User: What chemical problem does this site pose? The target is a PurM-like C-terminal domain-containing protein from the TACK group, possibly just one domain of it.

Target: MTSDLKSPGDLIYILGRTYRELGGSEYYRLFGSIGNSVPKVRSEEAKSTFSRLIQAIDSGCVRACHDLSEGGLGVAAAEMAFSGDVGLEIHLQRVPRSEIIQRDDHILFSESNSRFLVEVPADRRDEFERIMDGAIYSLIGRTRRERKLLIYGLNGSRIVNADLSRLMYFWKKTLGG

Starting binder: QSSREERERERERRREERLALRIFRFLEPSFRYAKNNGLSYSDVLLEAIMAMLQFLRELRLLRARER

Structure prediction before any mutation:
Amino acid sequence: MTSDLKSPGDLIYILGRTYRELGGSEYYRLFGSIGNSVPKVRSEEAKSTFSRLIQAIDSGCVRACHDLSEGGLGVAAAEMAFSGDVGLEIHLQRVPRSEIIQRDDHILFSESNSRFLVEVPADRRDEFERIMDGAIYSLIGRTRRERKLLIYGLNGSRIVNADLSRLMYFWKKTLGG
Amino acid sequence: QSSREERERERERRREERLALRIFRFLEPSFRYAKNNGLSYSDVLLEAIMAMLQFLRELRLLRARER
């Protein structure tokens, strides 16, 4: 299963719950901030998510899948969009999360284990949600024809608005070199 | 031999730390400028995403050369 987005007009789901787990995360390594919670392994949640994700992939209702380990949601969303050259819209209000998370950057950059972004054709929504029933998941956005990454924060404001070409340019750019 | 493996893991960790510090030093002036000049929160978040994209690309290349 590849991670590049395939088609505009598809649904974007997050699988798994986001916790305030920024300790050791790339976000905090870059900025020296306190990230004092290391991601925990939650075996029952992980098994529930992974087993249903496998079923959804095997049924053919998943077009793209990207894990949210390194760099969290923000990095995974950017990588999926510019690698597929397909626009992406995401709403952080819809992300399943622990109640102590009150900030957009904590949602974007948490490295909580056993989370995924998936692209699902709109006409396969009911089948996908039937397979995922009982796991933690949410519809958080859609793919778009306009080649941008758009992310809306907890208060509904547009907190990221980036051309995919700009994201790809910075991704290709070798640091210090 | 486990002591060789430990030394190699330590060298890899040090490379990753040096790369992270280079990214931080490269981007710190931009984040300091944004903070000091009241630039939008979205500009700060986007800069963070772009920095991490670059860092993770370099880290993945480093891990691929692990041998």

Model: The surface mixes oily side chains with acidic and basic ones, so a binder must cover greasy patches without stranding charges away from water. The starting minibinder, 67 residues long, has no reliably predicted placement there. All structures and binding effects here are computed, and only experiments could confirm them.

User: What does Y41N do in the first round?

Model: It is predicted to be neutral. A small amide replaces an aromatic ring in the binder's second helix, but neither version docks convincingly, so the start remains the working design.

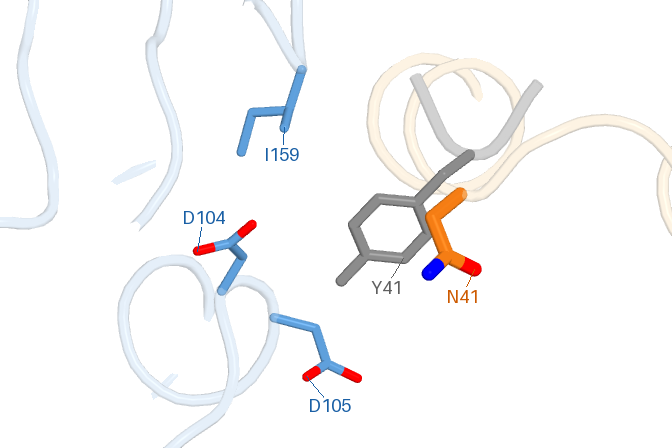
Y41N near target Asp104, Asp105 and Ile159, with the old side chain gray, the new one orange and target residues blue. The close-ups each come from a single predicted structure, whose polar contacts are dashed; the text counts only contacts that most of the models share.

User: And I23V, in the first helix?

Model: The ranking hardly moves. Trimming a methyl group leaves the placement unresolved, and the edit is dropped.

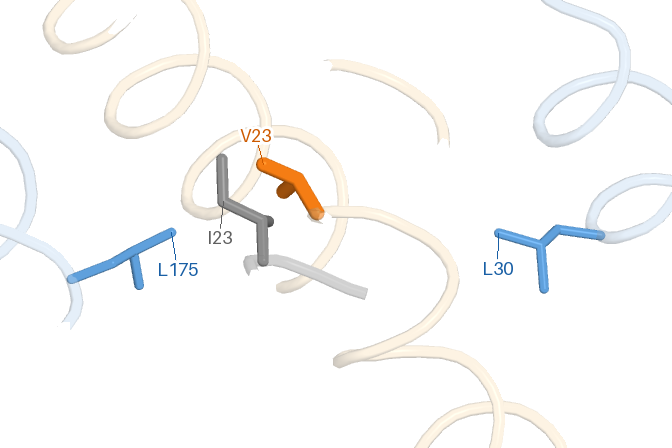
I23V near target Leu30 and Leu175.

User: What about A48Y+Q54E+R57D?

Model: This ranks worse and is discarded. It adds bulk and negative charge to the second helix, but without a dependable docked structure, contacts cannot explain why.

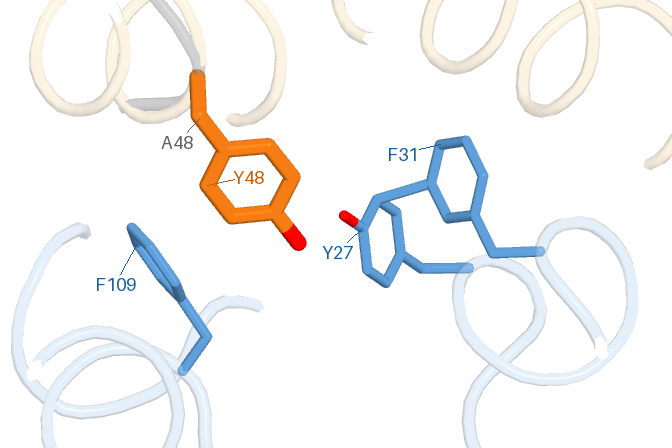
A48Y near target Tyr27, Phe31 and Phe109.

User: How does Q54N+L56V fare?

Model: About the same as the start, which stays. Both side chains shorten, and the binder's position remains uncertain.

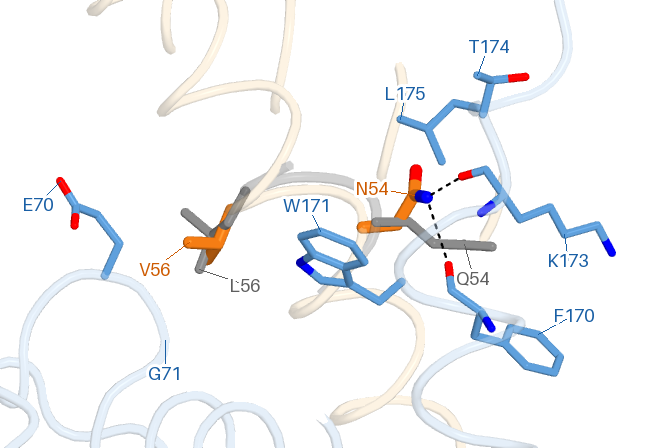
Q54N and L56V near target Glu70, Phe170, Trp171 and Leu175.

User: And R22K+L53A?

Model: The predicted effect is neutral. One edit preserves a positive charge and the other removes oily surface, yet no clear interface emerges. Neither is kept.

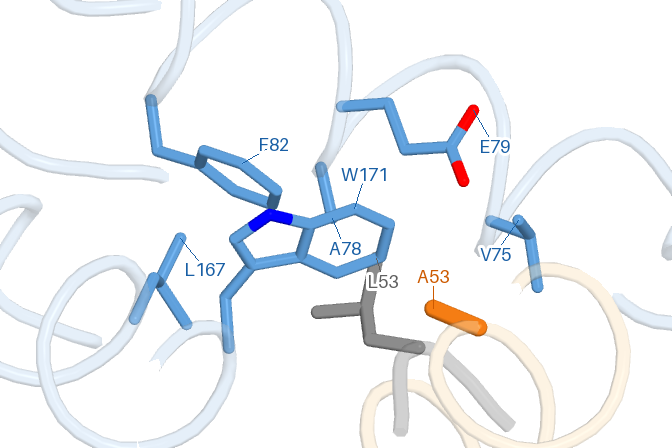
L53A near target Val75, Ala78, Phe82, Leu167 and Trp171.

User: What happens with L19R+A20K+S42Q+L46E?

Model: The modelled interaction gets stronger, and this becomes the working design, now with a defined placement. Binder Glu46 lies against target Val160 and Ala162, hydrogen-bonds to the Asn161 backbone and forms a salt bridge with Arg166. Binder Gln42 hydrogen-bonds to target Asp104, while the new arginine and lysine find no lasting partners. The polar pairings may fix the second helix in place, though no edit is tested alone.

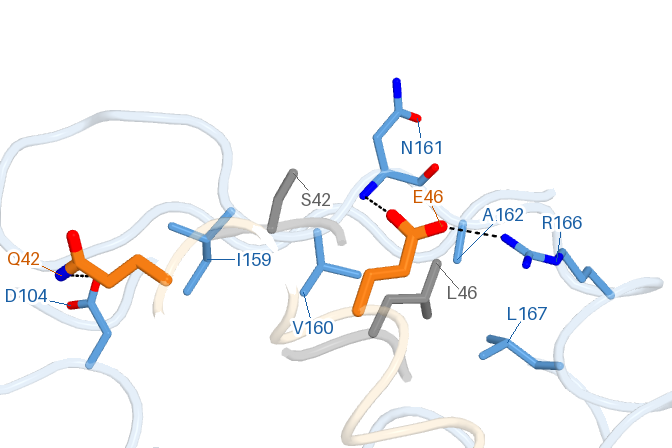
L46E and S42Q near target Asp104, Val160, Asn161 and Arg166.

User: What does F31Y+M50E do to that?

Model: It is predicted to weaken binding, and the placement becomes uncertain again. Binder Phe31 had rested against the target's Leu30 and Phe31, and binder Met50 against target Arg166, Leu167 and Phe170. Making both largely oily contacts more polar may be costly in this arrangement, but the effects cannot be separated. The working design stands.

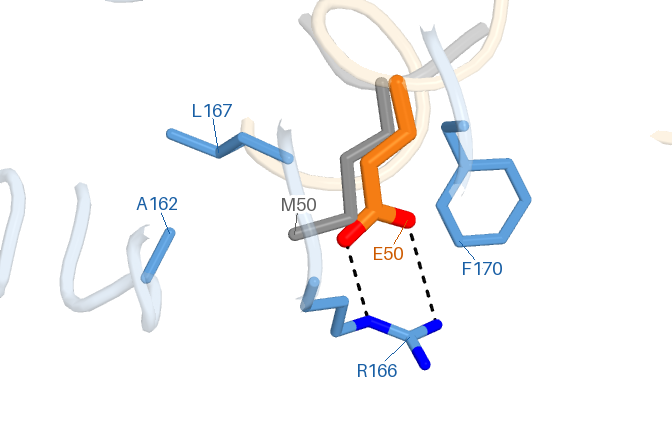
M50E near target Arg166, Leu167 and Phe170.

User: How about L21G+F24Y+I49L?

Model: This ranks better and is carried forward. Binder Leu49 keeps the isoleucine's contacts with target Gly74 and Phe109 and adds Val75 and Val160, suggesting that its branching suits this oily patch. The ring at binder position 24 moves from target Tyr27 to Arg29 and Leu30, and binder Gly21 grazes that arginine. Binder Lys20 also pairs with target Glu26, so the gain may have several sources.

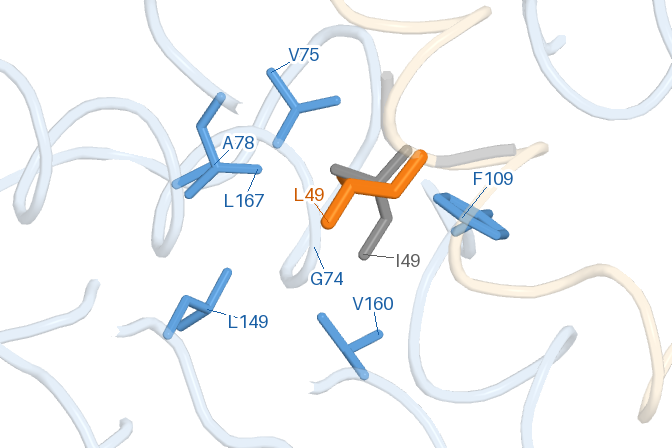
I49L near target Gly74, Val75, Phe109 and Val160.

User: And L45Y alone?

Model: The modelled interaction gets weaker, so leucine stays. Tyrosine retains leucine's contacts with target Asp105 and Ile159 and reaches Asp104, but binder Leu49 loses target Val160 and binder Leu27 loses target Leu30. Despite new contacts from binder Met52, the larger ring probably disturbs its neighbors' fit.

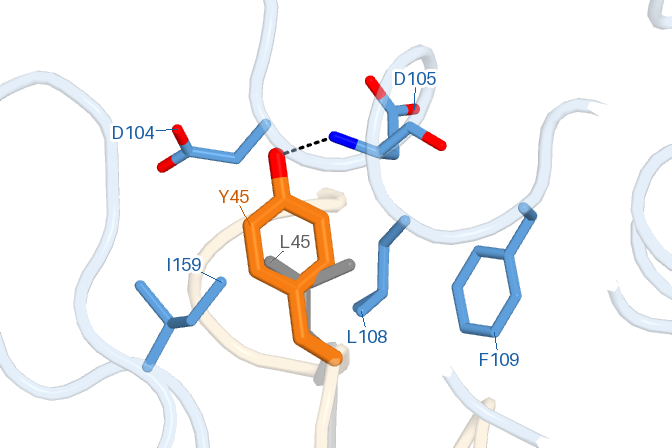
L45Y near target Asp104, Asp105 and Ile159.

User: What comes of E16L+E17L+L56V?

Model: These are predicted to be beneficial, and all are kept. Binder position 16 sheds a charge that sat near the like-charged target Glu70, while position 17 gives up a salt bridge with target Arg29; neither leucine makes a consistent contact. Binder Val56 adds target Trp171 to leucine's partners, Glu70 and Val75.

The binder also shifts: its Lys20 trades target Glu26 for Glu111, and its Tyr24 meets target Leu22 and Gly23. Relieved repulsion and the new seating could both contribute.

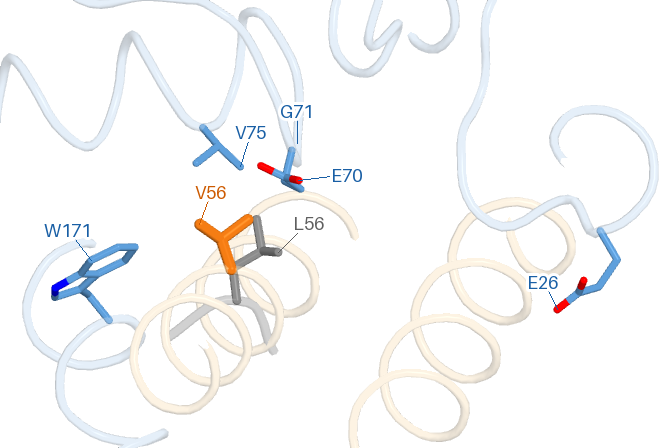
L56V near target Glu70, Val75 and Trp171.

User: What about F31Y+F55V?

Model: By the model, this is more likely to bind, and it becomes the working design. Binder Phe31 had no regular partner by now, whereas tyrosine lies against target Arg103, a good match for an aromatic ring. These changed surroundings may explain why F31Y fares differently than before, though its companion edit differs too. Binder position 55 leaves target Glu70 and only brushes Leu175, while binder Glu47 gains a salt bridge with target Arg166.

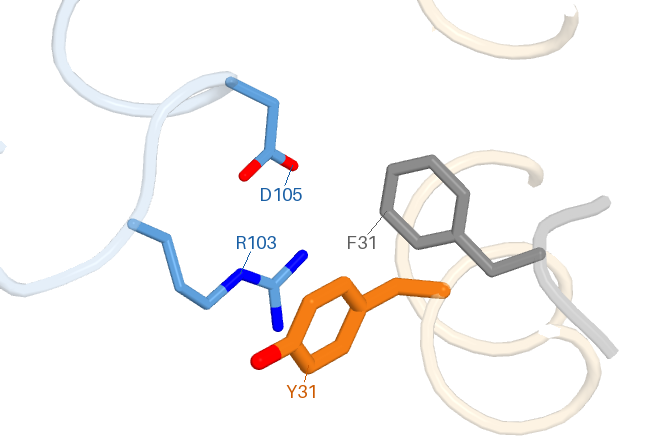
F31Y near target Arg103 and Asp105.

User: And E28A+E58D+R60Q?

Model: The set is predicted to be deleterious and is dropped. Binder Glu28 loses its salt bridge with target Arg103, and binder Arg60 loses its own with target Glu79, although glutamine still touches Trp171. Binder Asp58 hydrogen-bonds to the backbone of target Leu175, which glutamate had leaned against. That probably fails to repay the lost charge pairs.

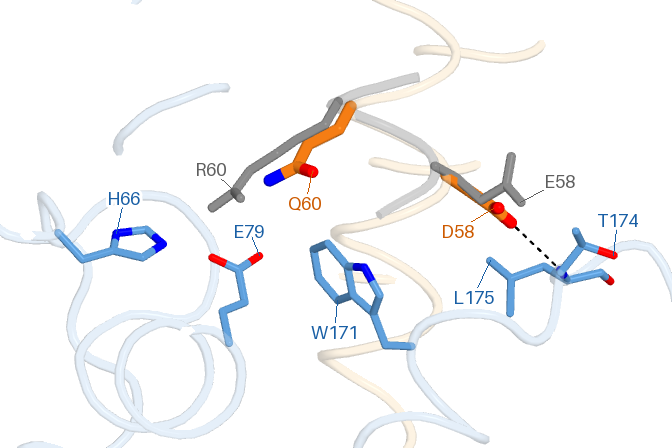
R60Q and E58D near target Glu79, Trp171 and Leu175.

User: What does M52L do?

Model: It is predicted to strengthen binding and is kept. Methionine touched target Gly71, Val75 and Phe109, while leucine touches only Phe109. Binder Tyr24 gains contact with target Glu111, but binder Glu47 loses its salt bridge. The contacts do not clearly explain the gain; the less flexible leucine may simply cost less to hold in place.

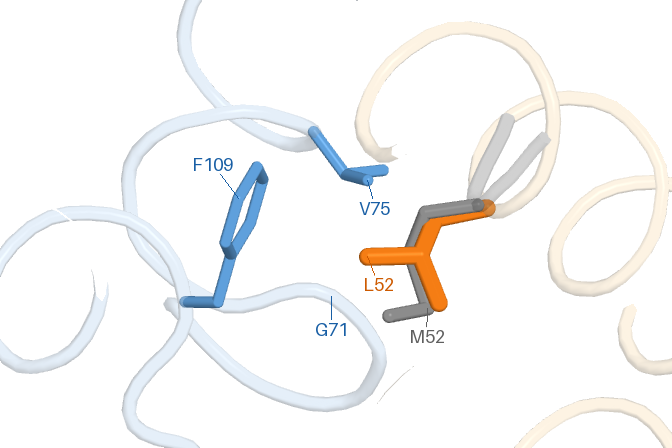
M52L near target Gly71, Val75 and Phe109.

User: How does L16Q+M50I+R60N fare?

Model: It ranks far worse and is rejected. Binder Ile50 keeps target Phe170 but loses methionine's reach to Arg166 and Leu167. Binder Asn60 forfeits the salt bridge with target Glu79, and binder Gln16 loses a faint touch on target Leu175. The changes at 50 and 60 look most costly, though neither is isolated.

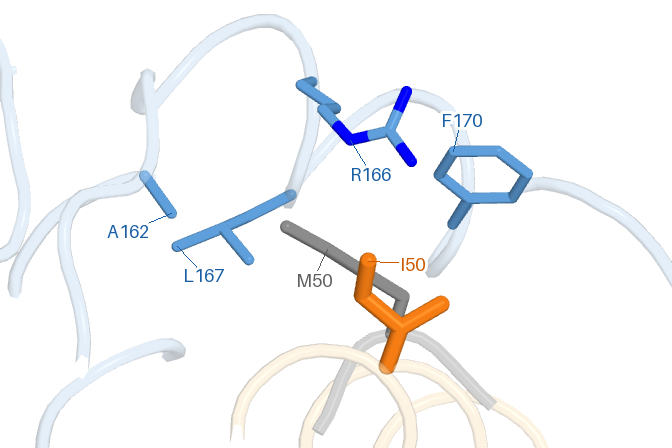
M50I near target Arg166, Leu167 and Phe170.

User: And M50E+R67Q?

Model: The ranking is essentially unchanged, so the working design stays. Binder Glu50 keeps target Phe170 and forms a salt bridge with Arg166, while binder Leu49 picks up target Leu167, which methionine had covered. These may offset methionine's loss, so M50E appears tolerable in this setting. Binder position 67, in a loop, has no persistent partner either way.

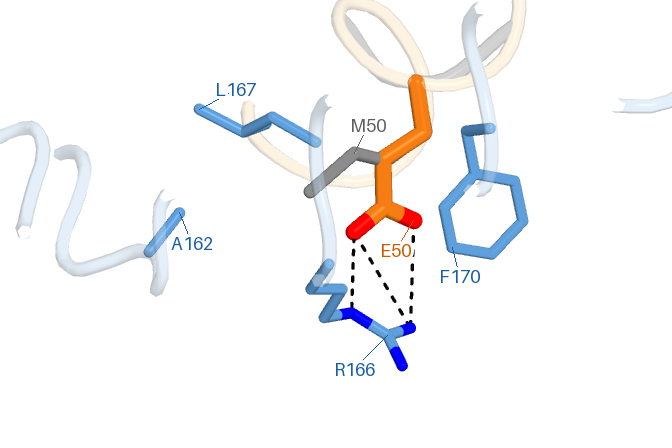
M50E near target Arg166, Leu167 and Phe170.

User: Which design is best overall?

Model: The one reached with M52L. It ranks far better than the start and has a confidently predicted interface.

Final binder: QSSREERERERERRRLLRRKGRIYRFLEPSYRYAKNNGLSYQDVLEEALMALLQVVRELRLLRARER

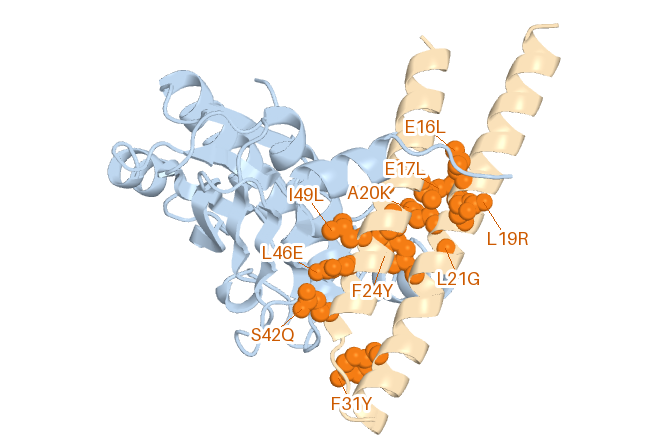
The final complex, with the target pale blue, the binder pale orange and side chains that differ from the start as orange spheres.

User: What does this target want from a binder?

Model: The predictions favor an aliphatic face on the binder's second helix: Leu45 against target Ile159, Leu49 and Leu52 against target Phe109, and Leu53 and Val56 against target Val75 and Trp171. Binder position 50 seems to want an unbranched side chain reaching target Arg166 and Phe170. On the first helix, the model favors tyrosines, with binder Tyr24 hydrogen-bonding to target Glu111 and the Phe109 backbone, and binder Tyr31 against target Arg103.

Around this core, binder Glu46 and Arg57 hydrogen-bond to the backbone of target Asn161 and Lys172, respectively. Binder Lys20, Glu28, Arg60 and Arg63 supply opposite charges for target Glu111, Arg103, Glu79 and Glu70, in that order.

The predictions argue against tyrosine at binder position 45. More tentatively, since those edits come in groups, they disfavor isoleucine at 50, an acid at 16 near target Glu70, and removing the charges at 28 and 60.